The target is an HPt (histidine phosphotransfer) domain-containing protein from Spirochaetaceae, possibly just one domain of it. The site is a largely helical surface where exposed hydrophobic side chains lie among charged and polar ones.

Target sequence: MNHYTQRFERFVARFSGHEEVVARMAGLFLQDAPRRLDEIDSGYRERDWERVITAAHSLVNIAGTMQAFEAAEQARKLEAAVRARAYAEIPQLSSCLQSDLQQALQVVHSYSEASV

Starting nanobody: QVQLQESGGGSVQAGGSLRLSCVASGSVTSIDLMDWYRQAPGKQRELVAGISSSGNTEYGDFVKGRFTISRDNAKNTVYLQMDSLKPEDTAVYYCAAWISTGAGIIIAYWGHGTQVTVSS

Predicted starting complex, target first:
């Protein structure tokens, strides 16, 4: 069991009796996080740095809300790299972000399916 | 539009006490959770204590009854009383709040952090 799974389960338990709150947060995360990853990838390919910044900033907020602190930190670093015009760092930062975010997405997705 | 501001950090000798405060201001409709997290250099951010709008509390396992969280809902403020401090409590302490806006969206907001340093 990875660190995120345990952290997320403990977080969800704090909303016992208020599962609708978690469901709204989980729904946003599952819907928006993959879209923002796609926007980072396409924005980088098209050299649309404003789109990359906006998507990365969104991911900081979405991931942080869901306790995905590792993904949030990678998104923050990616946003900062674009603002600093350190474009050579972006492929590695995007790869780390995608890895961390996919772990969180899998855990949240499994939670949402079990709650149906 | 929402800002969290921590205060009360500082340096103290082992066995001493500190009281942290965090105020949420701006476009706040309601706050579901108010939490304290900490992060030491090279370590992962970890929950210290959290408190719900109904007063239910949660503590990190390392707290062992040494810290007490409380909140003042009218002031959108959370407090952390830290007693029996140890050198391993040295970290930046962050306030976080899960806040509902008027659109029904819930998102976490984070303060900038306040340094706590505990000397042997």
């Amino acid at each position: 069991m990875n660190h995120y799974t345990q952290r997320f389960e403990r977080f969800v338990a704090r909303f016992s009796g208020h599962e609708e709150v978690v469901a709204r947060m989980a729904g946003l995360f599952l819907q928006d996080a993959p879209r923002r990853l796609d926007e980072i990838d396409s924005g980088y390919r098209e050299r649309d740095w404003e789109r990359v910044i906006t998507a990365a900033h969104s991911l900081v907020n979405i991931a942080g809300t869901m306790q995905a602190f590792e993904a949030a930190e990678q998104a923050r670093k990616l946003e900062a790299a674009v603002r600093a015009r350190a474009y050579a760092e972006i492929p590695q930062l995007s790869s780390c972000l995608q890895s961390d975010l996919q772990q969180a997405l899998q855990v949240v997705h499994s939670y949402s399916e079990a709650s149906v | 539009q929402v800002q969290l501001q921590e205060s009360g950090g500082g340096s103290v000798q082992a066995g001493g006490s500190l009281r942290l405060s965090c105020v949420a201001s701006g476009s706040v409709t309601s706050i579901d959770l108010m939490d304290w997290y900490r992060q030491a250099p090279g370590k992962q951010r970890e929950l210290v204590a959290g408190i719900s709008s109904s007063g239910n509390t949660e503590y990190g396992d390392f707290v062992k009854g040494r810290f007490t969280i409380s909140r003042d809902n009218a002031k959108n403020t959370v407090y952390l009383q830290m007693d029996s401090l140890k050198p391993e409590d040295t970290a930046v302490y962050y306030c976080a709040a899960w806040i509902s806006t008027g659109a029904g969206i819930i998102i976490a907001y984070w303060g900038h952090g306040t340094q706590v340093t505990v000397s042997s």

Numbering is sequential along each chain, rather than by an antibody scheme. All structures and binding outcomes here are predictions, with no measurements behind them.

At the start, the binder's Leu33 and Trp98 cover target Phe15 and Phe11, while its Asp35, Glu58 and Asp61 pair with target Arg14 or Arg10. CDR3 reaches target Val21, Met25 and Thr65, and the framework meets Gln67, Phe69 and Glu70. Each trial modifies the reference, the best design so far. Substitutions always name binder residues.

## Trial 1: Ile107Thr

Ile107 in CDR3 only grazes target Asn61 and Thr65. The model suggests that Ile107Thr raises affinity, and it becomes the reference. Thr107 just brushes Thr65, but binder Leu33 gains packing against target Phe11 and Arg14, and the binder's Gly104 backbone hydrogen-bonds to target Arg24. A smaller, polar residue may let the loops settle better.

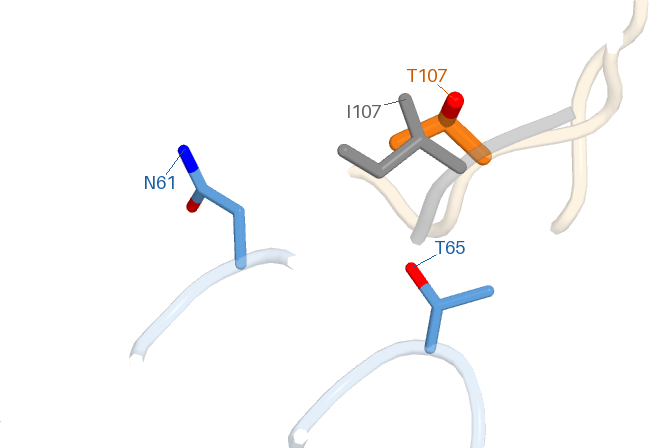
Ile107Thr beside target Asn61 and Thr65, with the old side chain gray, the new one orange and target residues blue. Only one of the repeated predictions is pictured each time, with dashes for its possible hydrogen bonds; the description keeps to bonds found in a majority of the models.

## Trial 2: Trp98Gln

Trp98 in CDR3 rests on target Phe11 and hydrogen-bonds to the Thr65 backbone. Carrying Trp98Gln, the binder is predicted to be weaker than the reference. It adopts a different pose, with Gln98 packing against and hydrogen-bonding to target Tyr44. The large indole ring probably anchors the original arrangement.

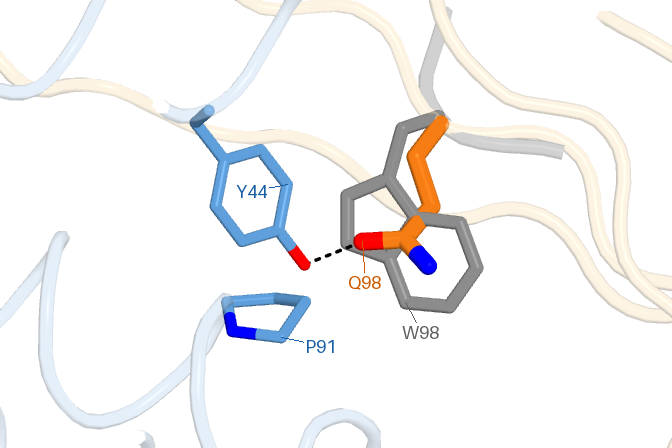
Trp98Gln near target Tyr44 and Pro91, with the old binder laid onto the new pose.

## Trial 3: Asp35Gln

Asp35 in CDR1 forms a salt bridge with target Arg14. The Asp35Gln variant shows far poorer predicted binding, and the model cannot place it reliably. Glutamine is longer and neutral, so the short carboxylate is likely important for holding the arginine.

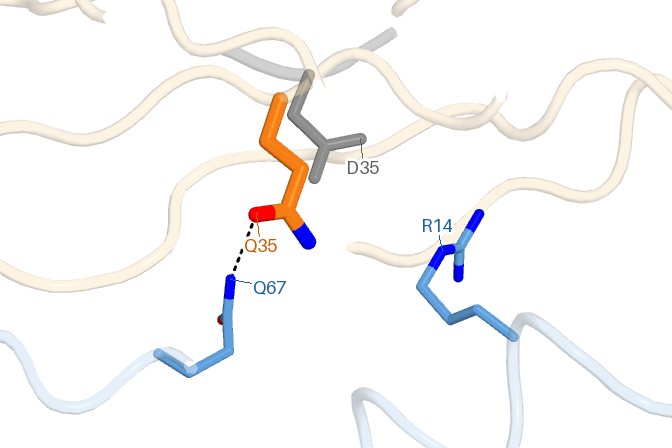
Asp35Gln with target Arg14 and Gln67.

## Trial 4: Val28Ile/Ser100Thr

Neither Val28 in CDR1 nor Ser100 in CDR3 touches the target consistently. The computed verdict on Val28Ile/Ser100Thr is improved binding, and both are carried forward. The new residues also lack steady contacts, so the interface does not explain the gain, and neither can be credited alone.

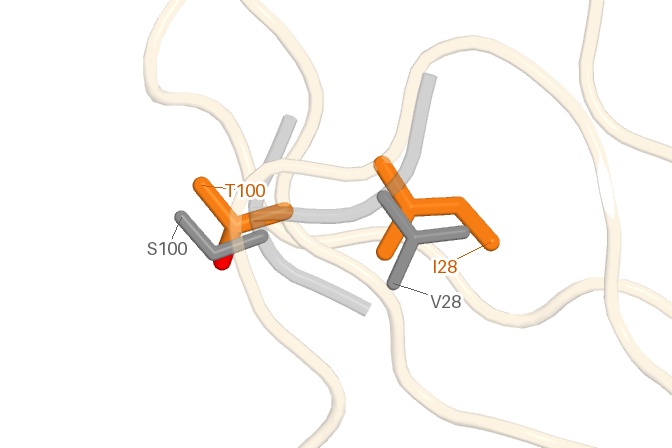
Val28Ile/Ser100Thr, with no target residue close enough to draw.

## Trial 5: Leu33Ile

Leu33 in CDR1 lies against target Phe11, Arg14 and Phe15. The model suggests that Leu33Ile lowers affinity. Ile33 keeps both phenylalanines but loses Arg14, while binder Trp98 picks up target Gln67. Isoleucine branches closer to the backbone and probably fits this spot less well despite its equal size.

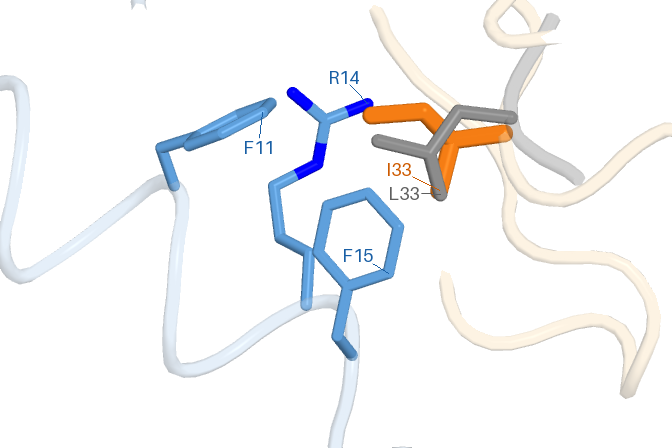
Leu33Ile against target Phe11, Arg14 and Phe15.

## Trial 6: Gly50Tyr

Gly50 in CDR2 makes only glancing contact with target Arg14. With Gly50Tyr, the binder is expected to be much weaker than the reference. No dependable pose emerges, perhaps because the ring fills space that the arginine needs.

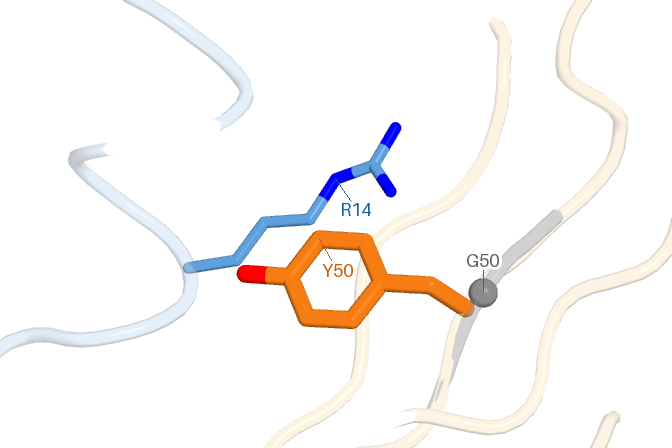
Gly50Tyr beside target Arg14.

## Trial 7: Asp32Ser

Asp32 in CDR1 packs against target Phe15. The Asp32Ser variant shows essentially unchanged predicted binding, so the reference stays. Ser32 only skims the ring, suggesting that neither this packing nor the charge contributes much in this design.

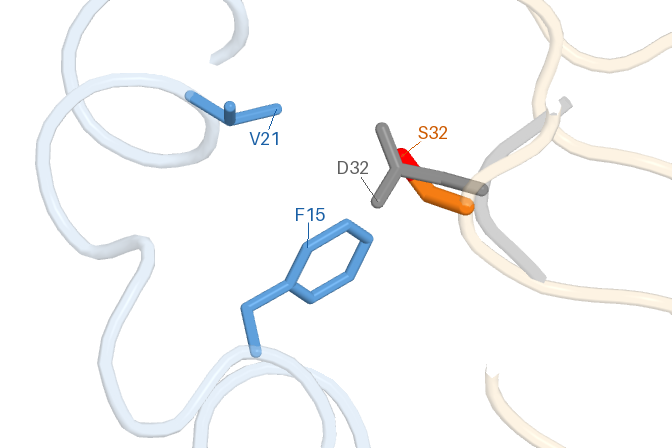
Asp32Ser near target Phe15 and Val21.

## Trial 8: Gly50Gln

Gly50, at the edge of target Arg14, now becomes glutamine. The modelled verdict on Gly50Gln is sharply reduced binding, with no trustworthy pose. A flexible polar side chain fares as poorly as tyrosine, which points to a lack of room.

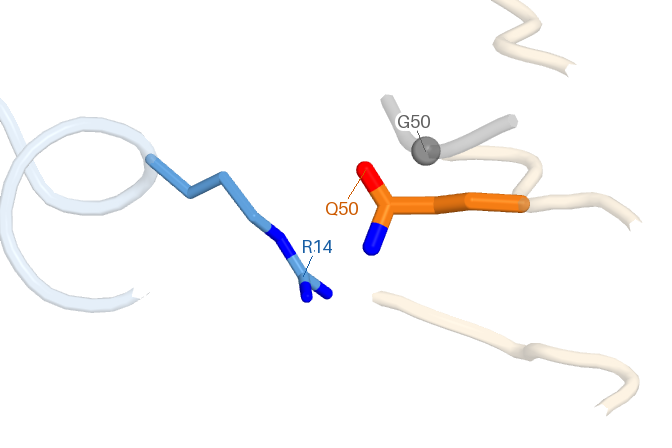
Gly50Gln beside target Arg14.

## Trial 9: Ile51Phe

Ile51 in CDR2 has marginal contact with target Arg14. The model suggests that Ile51Phe increases affinity, and it becomes the reference. Phe51 is equally marginal, but binder Asp61 regains the salt bridge to target Arg10 seen in the starting design. The benefit may be indirect, through the seating of CDR2 and the nearby framework.

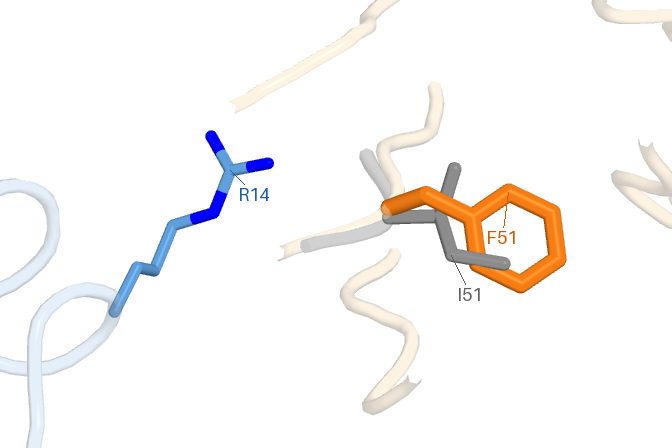
Ile51Phe near target Arg14.

## Trial 10: Asp32Asn/Ala108Leu

Asp32 leans on target Phe15, while Ala108 in CDR3 packs against target Thr65 and hydrogen-bonds to it through the binder backbone. Carrying Asp32Asn/Ala108Leu, the binder is predicted to be weaker.

Asn32 only brushes Phe15 and Val21. Leu108 keeps the Thr65 contacts and adds a backbone hydrogen bond to target Asn61 and packing on Gly64. However, binder Tyr37 loses its hydrogen bond to target Gln67, and binder Gln44 leaves Glu70. Leucine may push the framework away, though the two substitutions are not tested separately.

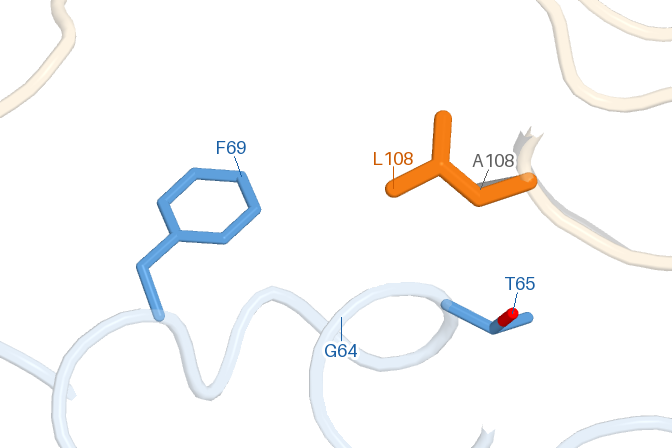
Ala108Leu with target Gly64, Thr65 and Phe69.

## Trial 11: Ala103Ser/Ile106Thr

In CDR3, Ala103 has no lasting target contact, and Ile106 sits on target Val21 and Met25. The Ala103Ser/Ile106Thr variant shows better predicted binding and becomes the reference.

Ser103 remains clear of the target, and Thr106 keeps both contacts, so a smaller branched side chain appears sufficient. Binder Asp32 gains a hydrogen bond to target His18, while the binder's Phe51 backbone hydrogen-bonds to target Arg14 and its Ser52 packs against that arginine. The Asp61 bridge to target Arg10 is lost. A closer fit of CDR1 and CDR2 may explain the gain, which belongs to the pair.

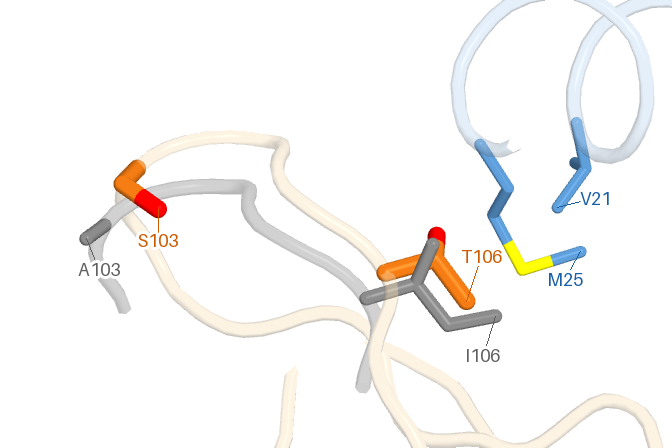
Ala103Ser/Ile106Thr with target Val21 and Met25.

## Trial 12: Ser52Tyr/Trp98Phe

Ser52 in CDR2 rests against target Arg14. Trp98 now packs on target Phe11, Phe15, Met25 and Thr65, and still hydrogen-bonds to the Thr65 backbone. The computed verdict on Ser52Tyr/Trp98Phe is greatly reduced binding, without a reliable pose. Phenylalanine is smaller than tryptophan and cannot donate that bond, while tyrosine may crowd Arg14. Either or both could be responsible.

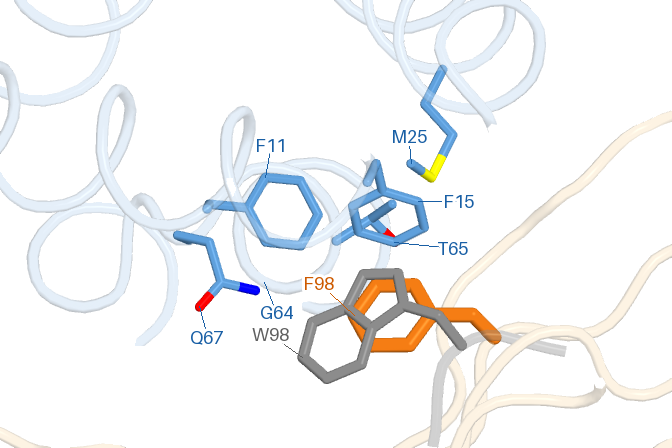
Trp98Phe among target Phe11, Phe15, Met25 and Thr65.

## Trial 13: Ser52Asn

Ser52, packed against target Arg14, changes on its own here. The model suggests that Ser52Asn leaves affinity about where it was, and the reference stays. Asn52 packs on Arg14 and hydrogen-bonds to it, but the bonds from binder Phe51 to Arg14 and from binder Thr107 to target Thr65 disappear. Gains and losses may cancel.

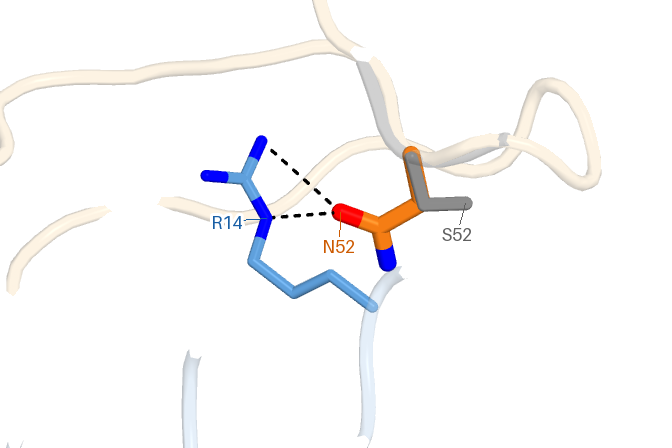
Ser52Asn against target Arg14.

## Trial 14: Phe51Tyr/Ala108Val

Phe51 hydrogen-bonds through its backbone to target Arg14, and Ala108 does likewise to target Thr65, on which it also packs. Carrying Phe51Tyr/Ala108Val, the binder is predicted to be much like the reference, which is retained.

Tyr51 only grazes Arg14, and Val108 adds target Asn61 and Gly64, as leucine did. Binder Gln44, Arg45 and Ser52 lose their packing on target Glu70, Phe69 and Arg14, respectively. Extra bulk at 108 again seems to trade framework contacts for local ones, though it is not isolated.

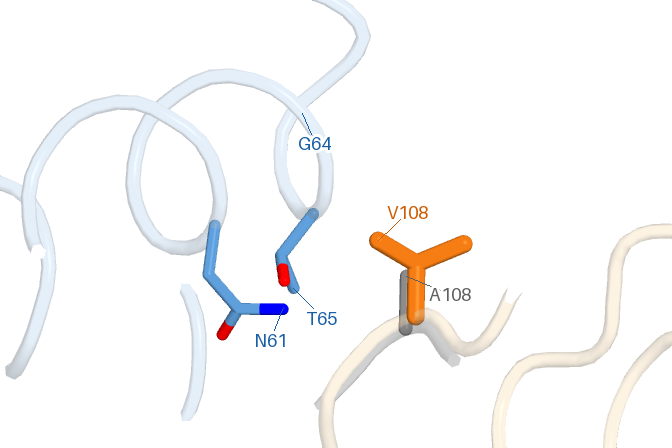
Ala108Val with target Asn61, Gly64 and Thr65.

## Trial 15: Ser52Gln/Trp98Leu

Ser52 adjoins target Arg14, and Trp98 spans target Phe11, Phe15, Met25 and Thr65. The Ser52Gln/Trp98Leu variant shows far poorer predicted binding and cannot be placed with confidence. Losing the indole is a plausible cause, given trial 2, but the longer residue at 52 may contribute.

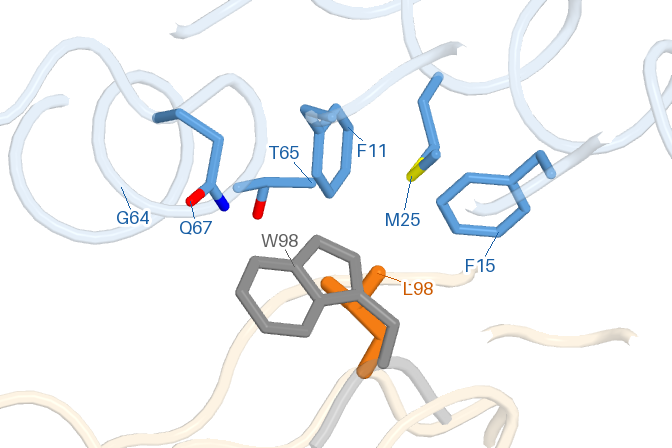
Trp98Leu among target Phe11, Phe15, Met25 and Thr65.

## Trial 16: Ser52Pro

Proline replaces Ser52 where it meets target Arg14. The modelled verdict on Ser52Pro is reduced binding. Pro52 hardly reaches the arginine, the backbone hydrogen bonds to it from binder Phe51 and Ser53 vanish, and binder Arg45 leaves target Phe69. Proline's rigid ring and missing amide hydrogen may distort CDR2.

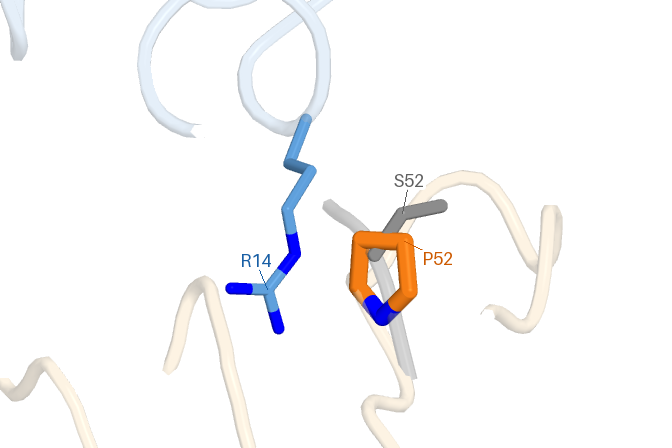
Ser52Pro beside target Arg14.

## Trial 17: Ser52Ala

This substitution removes the hydroxyl from Ser52, which lies against target Arg14. The model suggests that Ser52Ala leaves affinity roughly unchanged, so it is not adopted. Ala52 barely meets Arg14, and the same contacts disappear as with proline. Those losses alone therefore do not explain proline's result, making backbone strain a likelier cause.

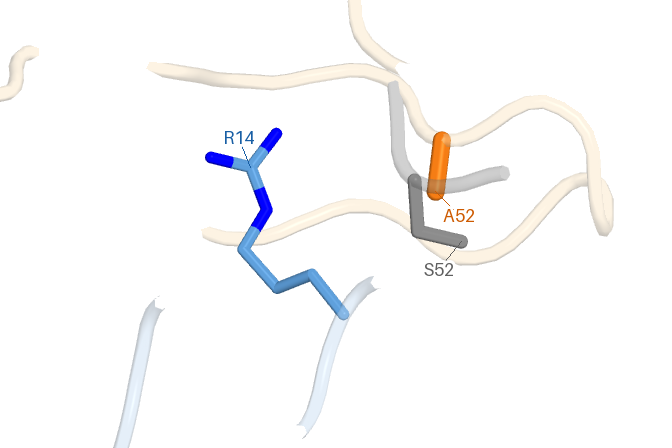
Ser52Ala beside target Arg14.

## The best design and what the target wants

The best design is the reference from trial 11, carrying Val28Ile/Ile51Phe/Ser100Thr/Ala103Ser/Ile106Thr/Ile107Thr. It is predicted to bind far better than the starting nanobody, with a confidently modelled interface.

Final sequence: QVQLQESGGGSVQAGGSLRLSCVASGSITSIDLMDWYRQAPGKQRELVAGFSSSGNTEYGDFVKGRFTISRDNAKNTVYLQMDSLKPEDTAVYYCAAWITTGSGITTAYWGHGTQVTVSS

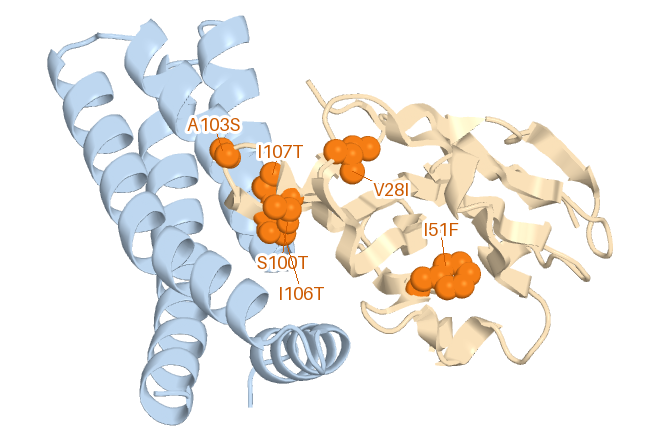
The final complex, with the target pale blue, the binder pale orange and side chains that differ from the start as orange spheres.

The predictions favor a hydrophobic center in which binder Trp98 and Leu33 cover target Phe11 and Phe15, with the indole also hydrogen-bonding to the Thr65 backbone. Beside it, target Arg14 appears to want acidic partners and room: binder Asp35 and Glu58 supply the charge, and Gly50 leaves the space. Position 52 tolerates serine, alanine or asparagine.

Around this center, the modelled gains come from modest changes, including Phe51 and threonines at 106 and 107. Thr106 meets target Val21 and Met25, while Thr107 and Ala108 engage Thr65. Framework Tyr37, Gln44, Arg45 and Trp110 cover the target's Gln67, Phe69 and Glu70 patch, and a small residue at 108 may help preserve that fit.

The predictions argue against replacing Trp98, neutralizing Asp35, putting bulk at 50, or using isoleucine at 33 or proline at 52. An added local contact is not enough to make a better predicted binder, since it can come with losses elsewhere.